Student: How does a small protein grip a site where hydrophobic strands lie among glycine-rich loops and charges of both signs? The target is a bacterial VOC domain-containing protein: MQHNPITWFEIFVNDMARAHAFYEGLLDIKLEPQGNDTSAEAHMWVFPSTASDHGAGGALVKRVGDEIGDGGANILIYFSCPDCDTVLAKVDAYGGRVLKEKYAIGRYGYAALITDSEGNTIGLHSKH

The starting binder, our initial baseline, has 64 residues: RNYKNYLSILIFSDDGKKVANVYFDKKDPKAPDVVILYRINDDGSYTKIEEKDSYEDISPIIFP

Co-folded model of the target and the binder:
Amino acid sequence: MQHNPITWFEIFVNDMARAHAFYEGLLDIKLEPQGNDTSAEAHMWVFPSTASDHGAGGALVKRVGDEIGDGGANILIYFSCPDCDTVLAKVDAYGGRVLKEKYAIGRYGYAALITDSEGNTIGLHSKH
Amino acid sequence: RNYKNYLSILIFSDDGKKVANVYFDKKDPKAPDVVILYRINDDGSYTKIEEKDSYEDISPIIFP
Repeated sequence: MQHNPITWFEIFVNDMARAHAFYEGLLDIKLEPQGNDTSAEAHMWVFPSTASDHGAGGALVKRVGDEIGDGGANILIYFSCPDCDTVLAKVDAYGGRVLKEKYAIGRYGYAALITDSEGNTIGLHSKH
Repeated sequence: RNYKNYLSILIFSDDGKKVANVYFDKKDPKAPDVVILYRINDDGSYTKIEEKDSYEDISPIIFP
């Protein structure tokens, strides 16, 4: 049986107080700020998730720093794979493009970025 | 400096108290990045602590 490979998502927001109130009210859920503090000033608010039941994990993310260029993607979806390098080696053949080669993200392993055949920015995640 | 075609991603430390903002040229992915490491303060403000042209120079600082 195949499993859905989506492992993480990020929604970039401008006003975090407005954004988490929107999703909490709309979906009747509670988001939690990153860490053990309940600070409304946190730059990441995590959606509820359980390993066994429904959906992927994800977060609302407020950008930091000056806006450089056209900005980033508004929504970023990460697909899990055994090794980002294996997937990256195939991207050009399927009509996409590598944006960022494999990079370390701490205890969660590695990530990479691509442009898919439609021009969307897409994340990849692997433990190795 | 004009970074018209740059995109950015955020890479948070495990405890969420540091974040690297990685800006890269979507039209020329081999061009040098602009990578700025920030400390996230308790009030939501942030303080720049490093700037490099490659994420590989920042990752040991954020994930020691």

Tutor: It has to cover nonpolar surface while giving partners to the polar groups it buries. All structures and binding effects here are predicted by a model, not measured in a laboratory.

Student: What comes of the binder substitutions D14->E, Y23->W and E50->M?

Tutor: The modelled interface improves, and this candidate becomes the baseline. The longer E14 adds a salt bridge to its packing against target R107. On strand 2, W23 gives up a hydrogen bond to target D66's backbone but covers G69 and G71 as well as I68. Position 50 makes no lasting contact, so the other two are the likelier contributors.

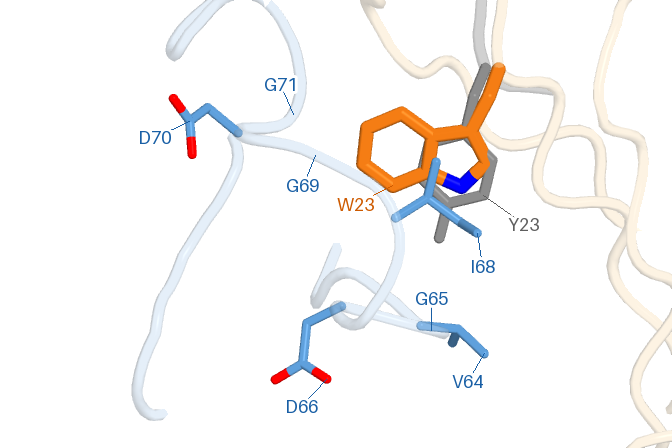
Y23->W, old side chain gray and new orange, with target D66, I68, G69 and G71 in blue. Dashes in these pictures mark polar contacts in a single prediction; a bond that most other predictions lack is treated as absent in the text.

Student: And I11->V, K18->L and D33->E?

Tutor: This is superior by the score, so all three carry forward. V11 on strand 1 largely withdraws from target Y103, position 18 stays out of the interface, and E33 keeps the salt bridge to target K100. These contacts don't explain the gain.

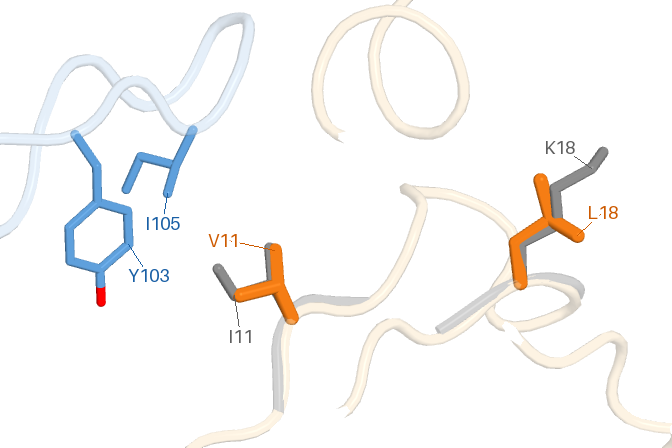
I11->V and K18->L, with target Y103 and I105.

Student: What about L7->I, P29->W and G44->Y?

Tutor: The modelled interface deteriorates sharply, and the baseline stands. I7 rests on target G72, W29 spreads around target L99, and Y44 on strand 4 reaches target D37, S39 and E41. However, binder S8 loses a hydrogen bond to target R63, and binder Y46 leaves target H43. The added bulk may displace established contacts.

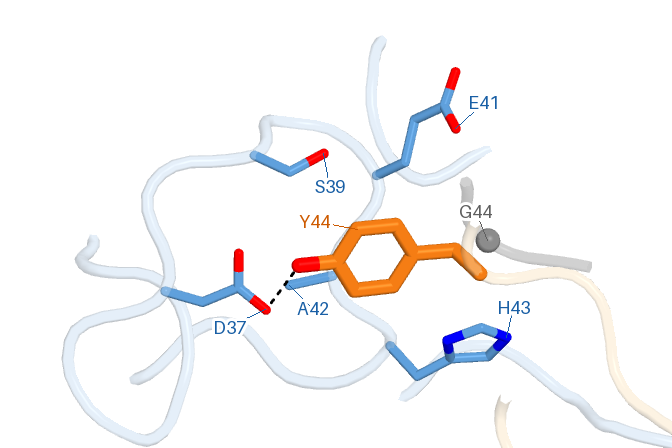
G44->Y, with target D37, S39, E41 and H43.

Student: How do D28->W, D42->K and F63->Y fare?

Tutor: They are inferior by the score and are dropped. Among these loop residues, W28 finds no steady partner, K42 loses a backbone hydrogen bond to target S39, and Y63 lies on target I105 and G106 as phenylalanine does. The larger aromatics appear to add little.

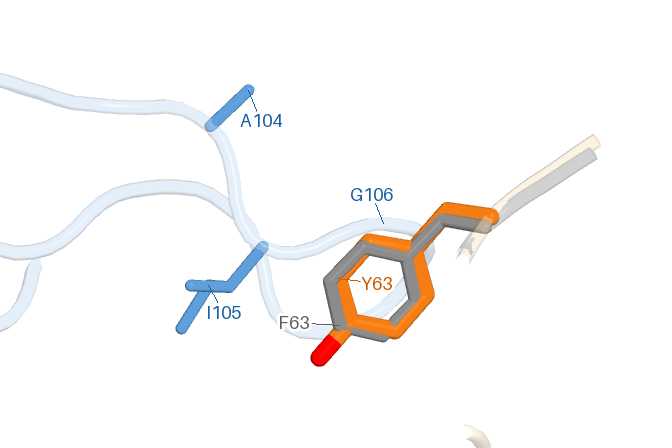
F63->Y, with target A104, I105 and G106.

Student: What do G16->R and K27->D do?

Tutor: The modelled interface improves, giving a new baseline. Where glycine only grazes target Q34, R16 reaches from its loop across Q34, G35 and M44. D27 trades a backbone hydrogen bond to target R97 for a salt bridge, replacing a like charge with an opposite one. Either substitution could account for the gain.

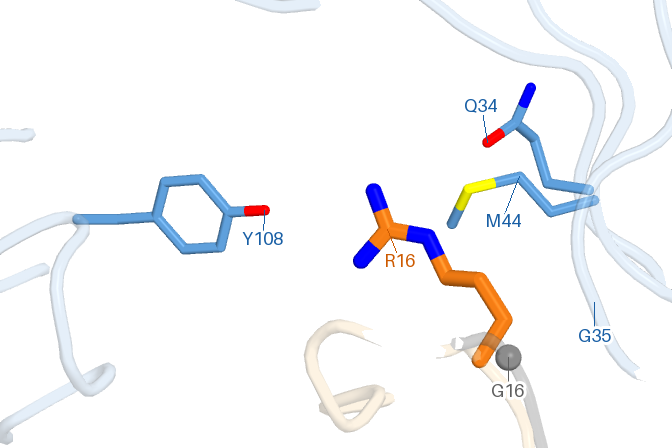
G16->R, with target Q34, G35 and M44.

Student: Suppose the candidate has W23->H, K26->W and F63->I?

Tutor: It is far inferior by the score, so the baseline remains. The binder cannot be placed reliably, leaving only the old contacts as clues. W23 covers the target loop around I68, K26 pairs with target D70, and F63 lies on target I105. Losing aromatic surface and a charge together may be too much.

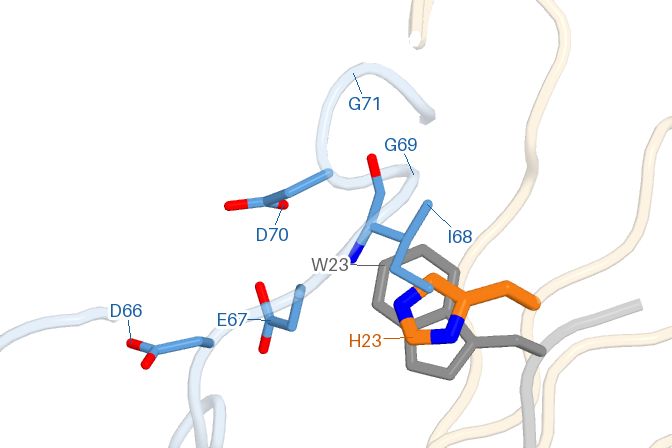
W23->H, with target residues D66 through G71.

Student: And Y6->A, S8->A and E33->D?

Tutor: The modelled interface deteriorates greatly, and none is kept. On strand 1, A6 loses the backbone pairing with target D70, while A8 still meets target R63 but lacks serine's hydroxyl. D33 retains the bridge to target K100, so suspicion falls more on the alanines.

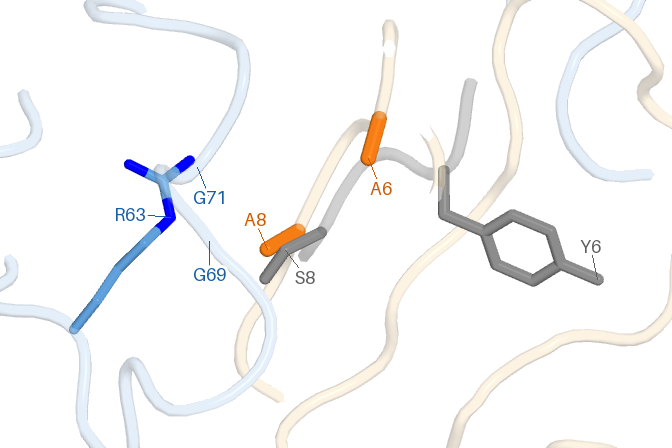
S8->A and Y6->A, with target R63, G69 and G71.

Student: What follows from K17->E, K26->Y and Y38->E?

Tutor: A much inferior candidate by the score, discarded with no trustworthy pose. In the baseline, K17 touches target N36, K26 bridges to target D70, and Y38 on strand 3 covers target V64 and G65. A more negative binder may suit these acidic target loops poorly.

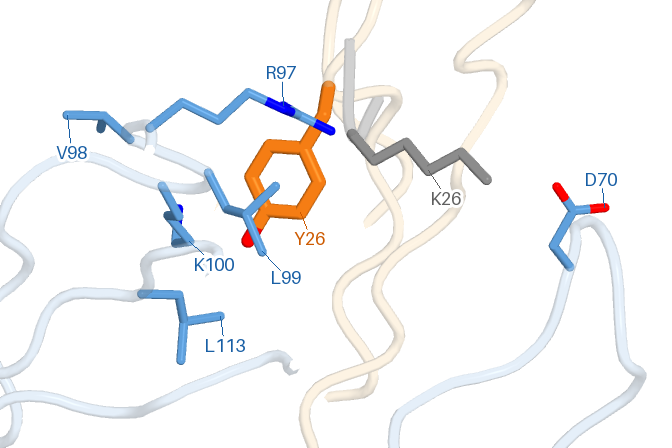
K26->Y laid onto the baseline's pose, with target D70, R97 and L99.

Student: What if K26->Y comes with Y46->S instead?

Tutor: The modelled interface again deteriorates steeply, and the baseline holds. Y26 rests on target L99 but forfeits the D70 salt bridge. On strand 4, S46 merely brushes target V64, whereas tyrosine covers H43, V64 and G65 and hydrogen-bonds to G65's backbone. Both losses plausibly matter.

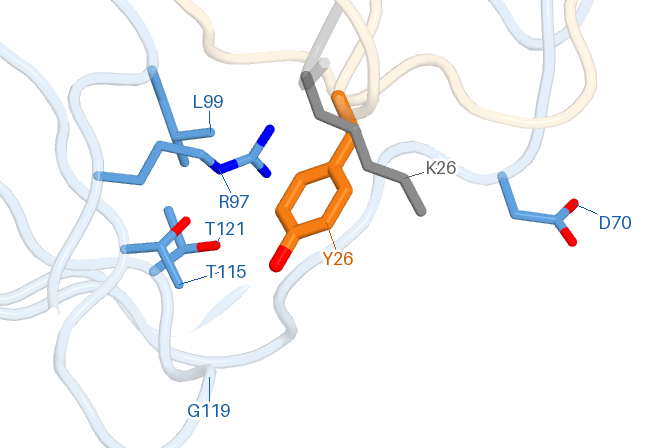
K26->Y, with target D70, R97, L99 and T121.

Student: How about F24->Y and D42->E?

Tutor: By the score this pair is far inferior, and it is rejected. Y24 on strand 2 keeps target L113 but shifts from L99 to K100, while position 42 remains peripheral. Binder Y3 and Y6 also lose backbone pairings. Perhaps the hydroxyl fits the leucine patch badly and nudges the binder.

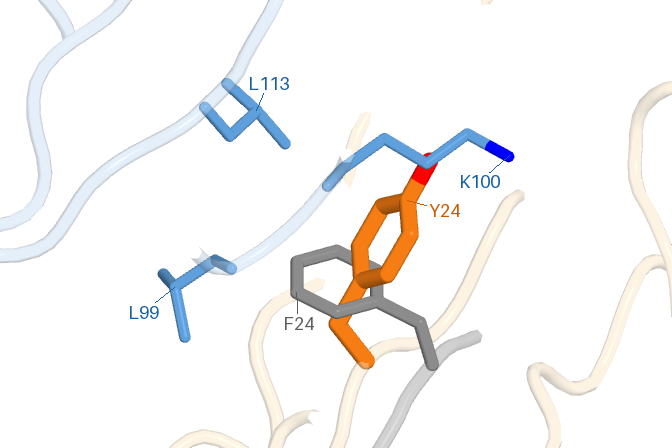
F24->Y, with target L99, K100 and L113.

Student: And W23->Y, Y46->L and Y55->N?

Tutor: The modelled interface deteriorates severely, with no dependable placement, so nothing carries forward. Baseline Y46 and the helix residue Y55 each combine packing with a hydrogen bond to target backbone, at G65 and A104 respectively. Leucine cannot make that side-chain bond, asparagine has no ring for target Y103, and Y23 offers less surface than tryptophan. Any of these could contribute.

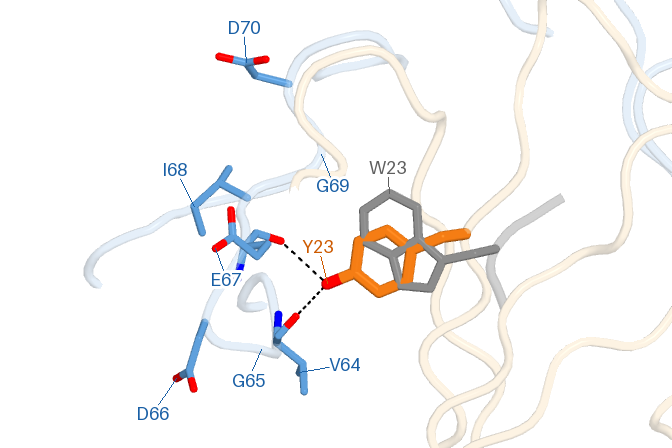
W23->Y, with target E67, I68 and G69.

Student: What happens with E14->K, R16->L and K26->R?

Tutor: The candidate is greatly inferior by the score and is set aside. K14 loses the salt bridge to target R107 and probably repels it. L16 keeps target Q34 and G35 but misses M44. R26 still pairs with target D70, yet loses the backbone hydrogen bond to R97.

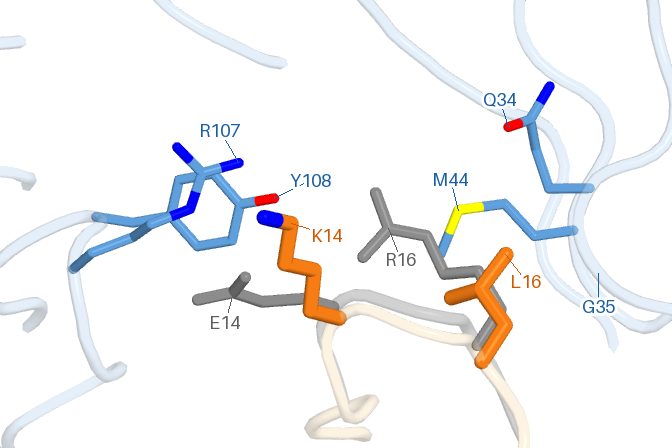
R16->L and E14->K, with target Q34, G35, M44 and R107.

Student: Where do N2->D, E33->K and Y46->D lead?

Tutor: To a large deterioration of the modelled interface and no credible pose, so the baseline stays. N2 is marginal there, but E33 pairs with target K100 and Y46 covers target V64. Reversing that charge and exchanging a ring for a short acid are both plausible causes.

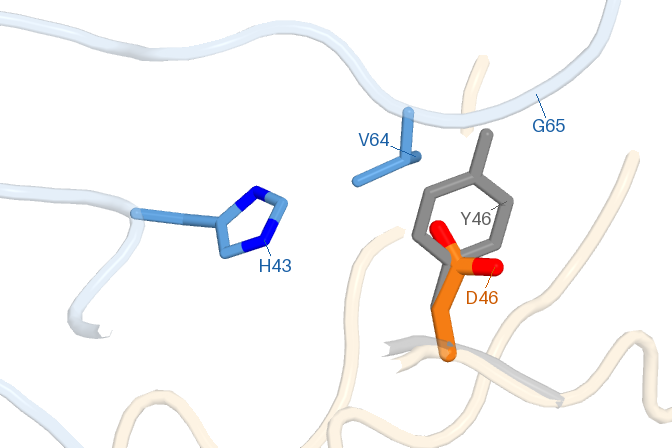
Y46->D laid onto the baseline's pose, with target H43, V64 and G65.

Student: What of S8->E, W23->S and K26->Q?

Tutor: Far inferior by the score, they are not retained. E8 loses serine's hydrogen bonds to target R63 and G71, S23 keeps only target I68, and neutral Q26 forms no salt bridge with target D70. All three loosen contact with one target loop, which may explain the size of the drop.

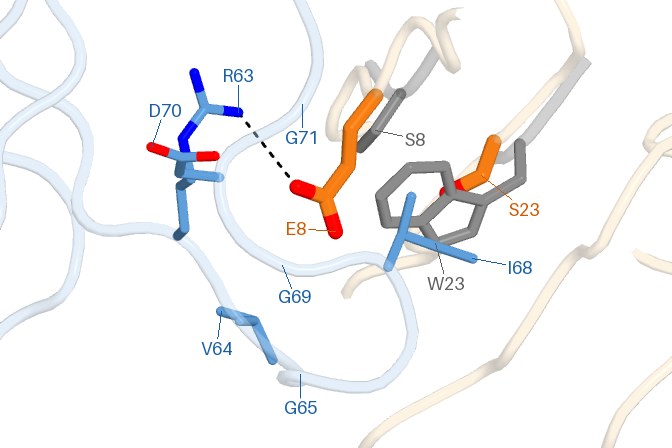
S8->E and W23->S, with target R63, I68 and G71.

Student: And F24->E, D42->E and F63->L?

Tutor: The modelled interface deteriorates drastically, leaving the pose uncertain and the baseline in place. E24 would bring a charge against target L99 and L113, and L63 would offer less surface to target I105. Both candidates altering F24 also carry D42->E, so blaming position 24 remains an inference.

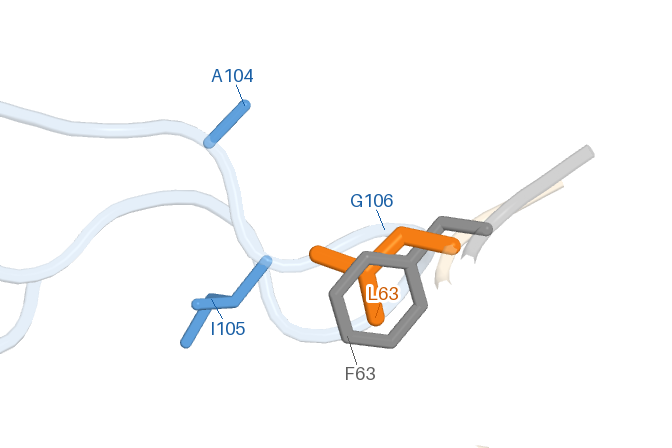
F63->L laid onto the baseline's pose, with target A104, I105 and G106.

Student: How does a candidate with E14->Q, E33->Y and F63->M compare?

Tutor: It is much inferior by the score and has no reliable pose. It removes the acids that pair with target R107 and K100, along with the ring on target I105 and G106. Their separate costs are unknown.

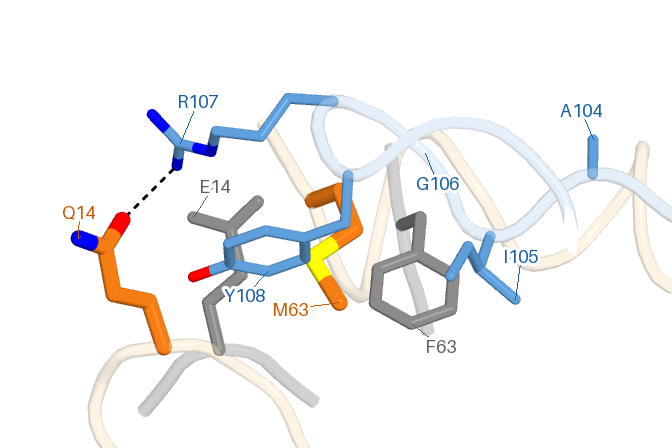
F63->M and E14->Q, with target I105, G106 and R107.

Student: Which design is best overall?

Tutor: The baseline carrying I11->V, D14->E, G16->R, K18->L, Y23->W, K27->D, D33->E and E50->M. It is far superior to the start by the score, and its interface is confidently predicted: RNYKNYLSILVFSEDRKLVANVWFDKDDPKAPEVVILYRINDDGSYTKIMEKDSYEDISPIIFP

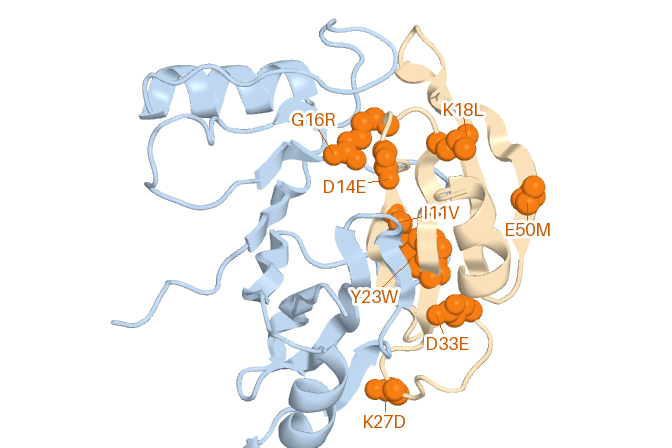
The final complex, target pale blue and binder pale orange, with side chains that differ from the start as orange spheres.

Student: So what does this target want from a binder?

Tutor: The predictions favor aromatic side chains on its loops and nonpolar patches: binder W23 over target I68 and G69, Y38 and Y46 over target V64 and G65, F24 on target L99 and L113, Y55 on target Y103, and F63 on target I105. They also favor a small hydrogen-bonding S8 beside target R63, and a long R16 reaching target M44. Complementary charges surround these, with binder E14, K26, D27 and E33 meeting target R107, D70, R97 and K100 respectively.

The predictions disfavor neutralizing or reversing those charges, shrinking the rings, adding polarity at binder position 24, and adding bulk at 29 and 44. Because the substitutions come in groups, each single-position preference is an inference.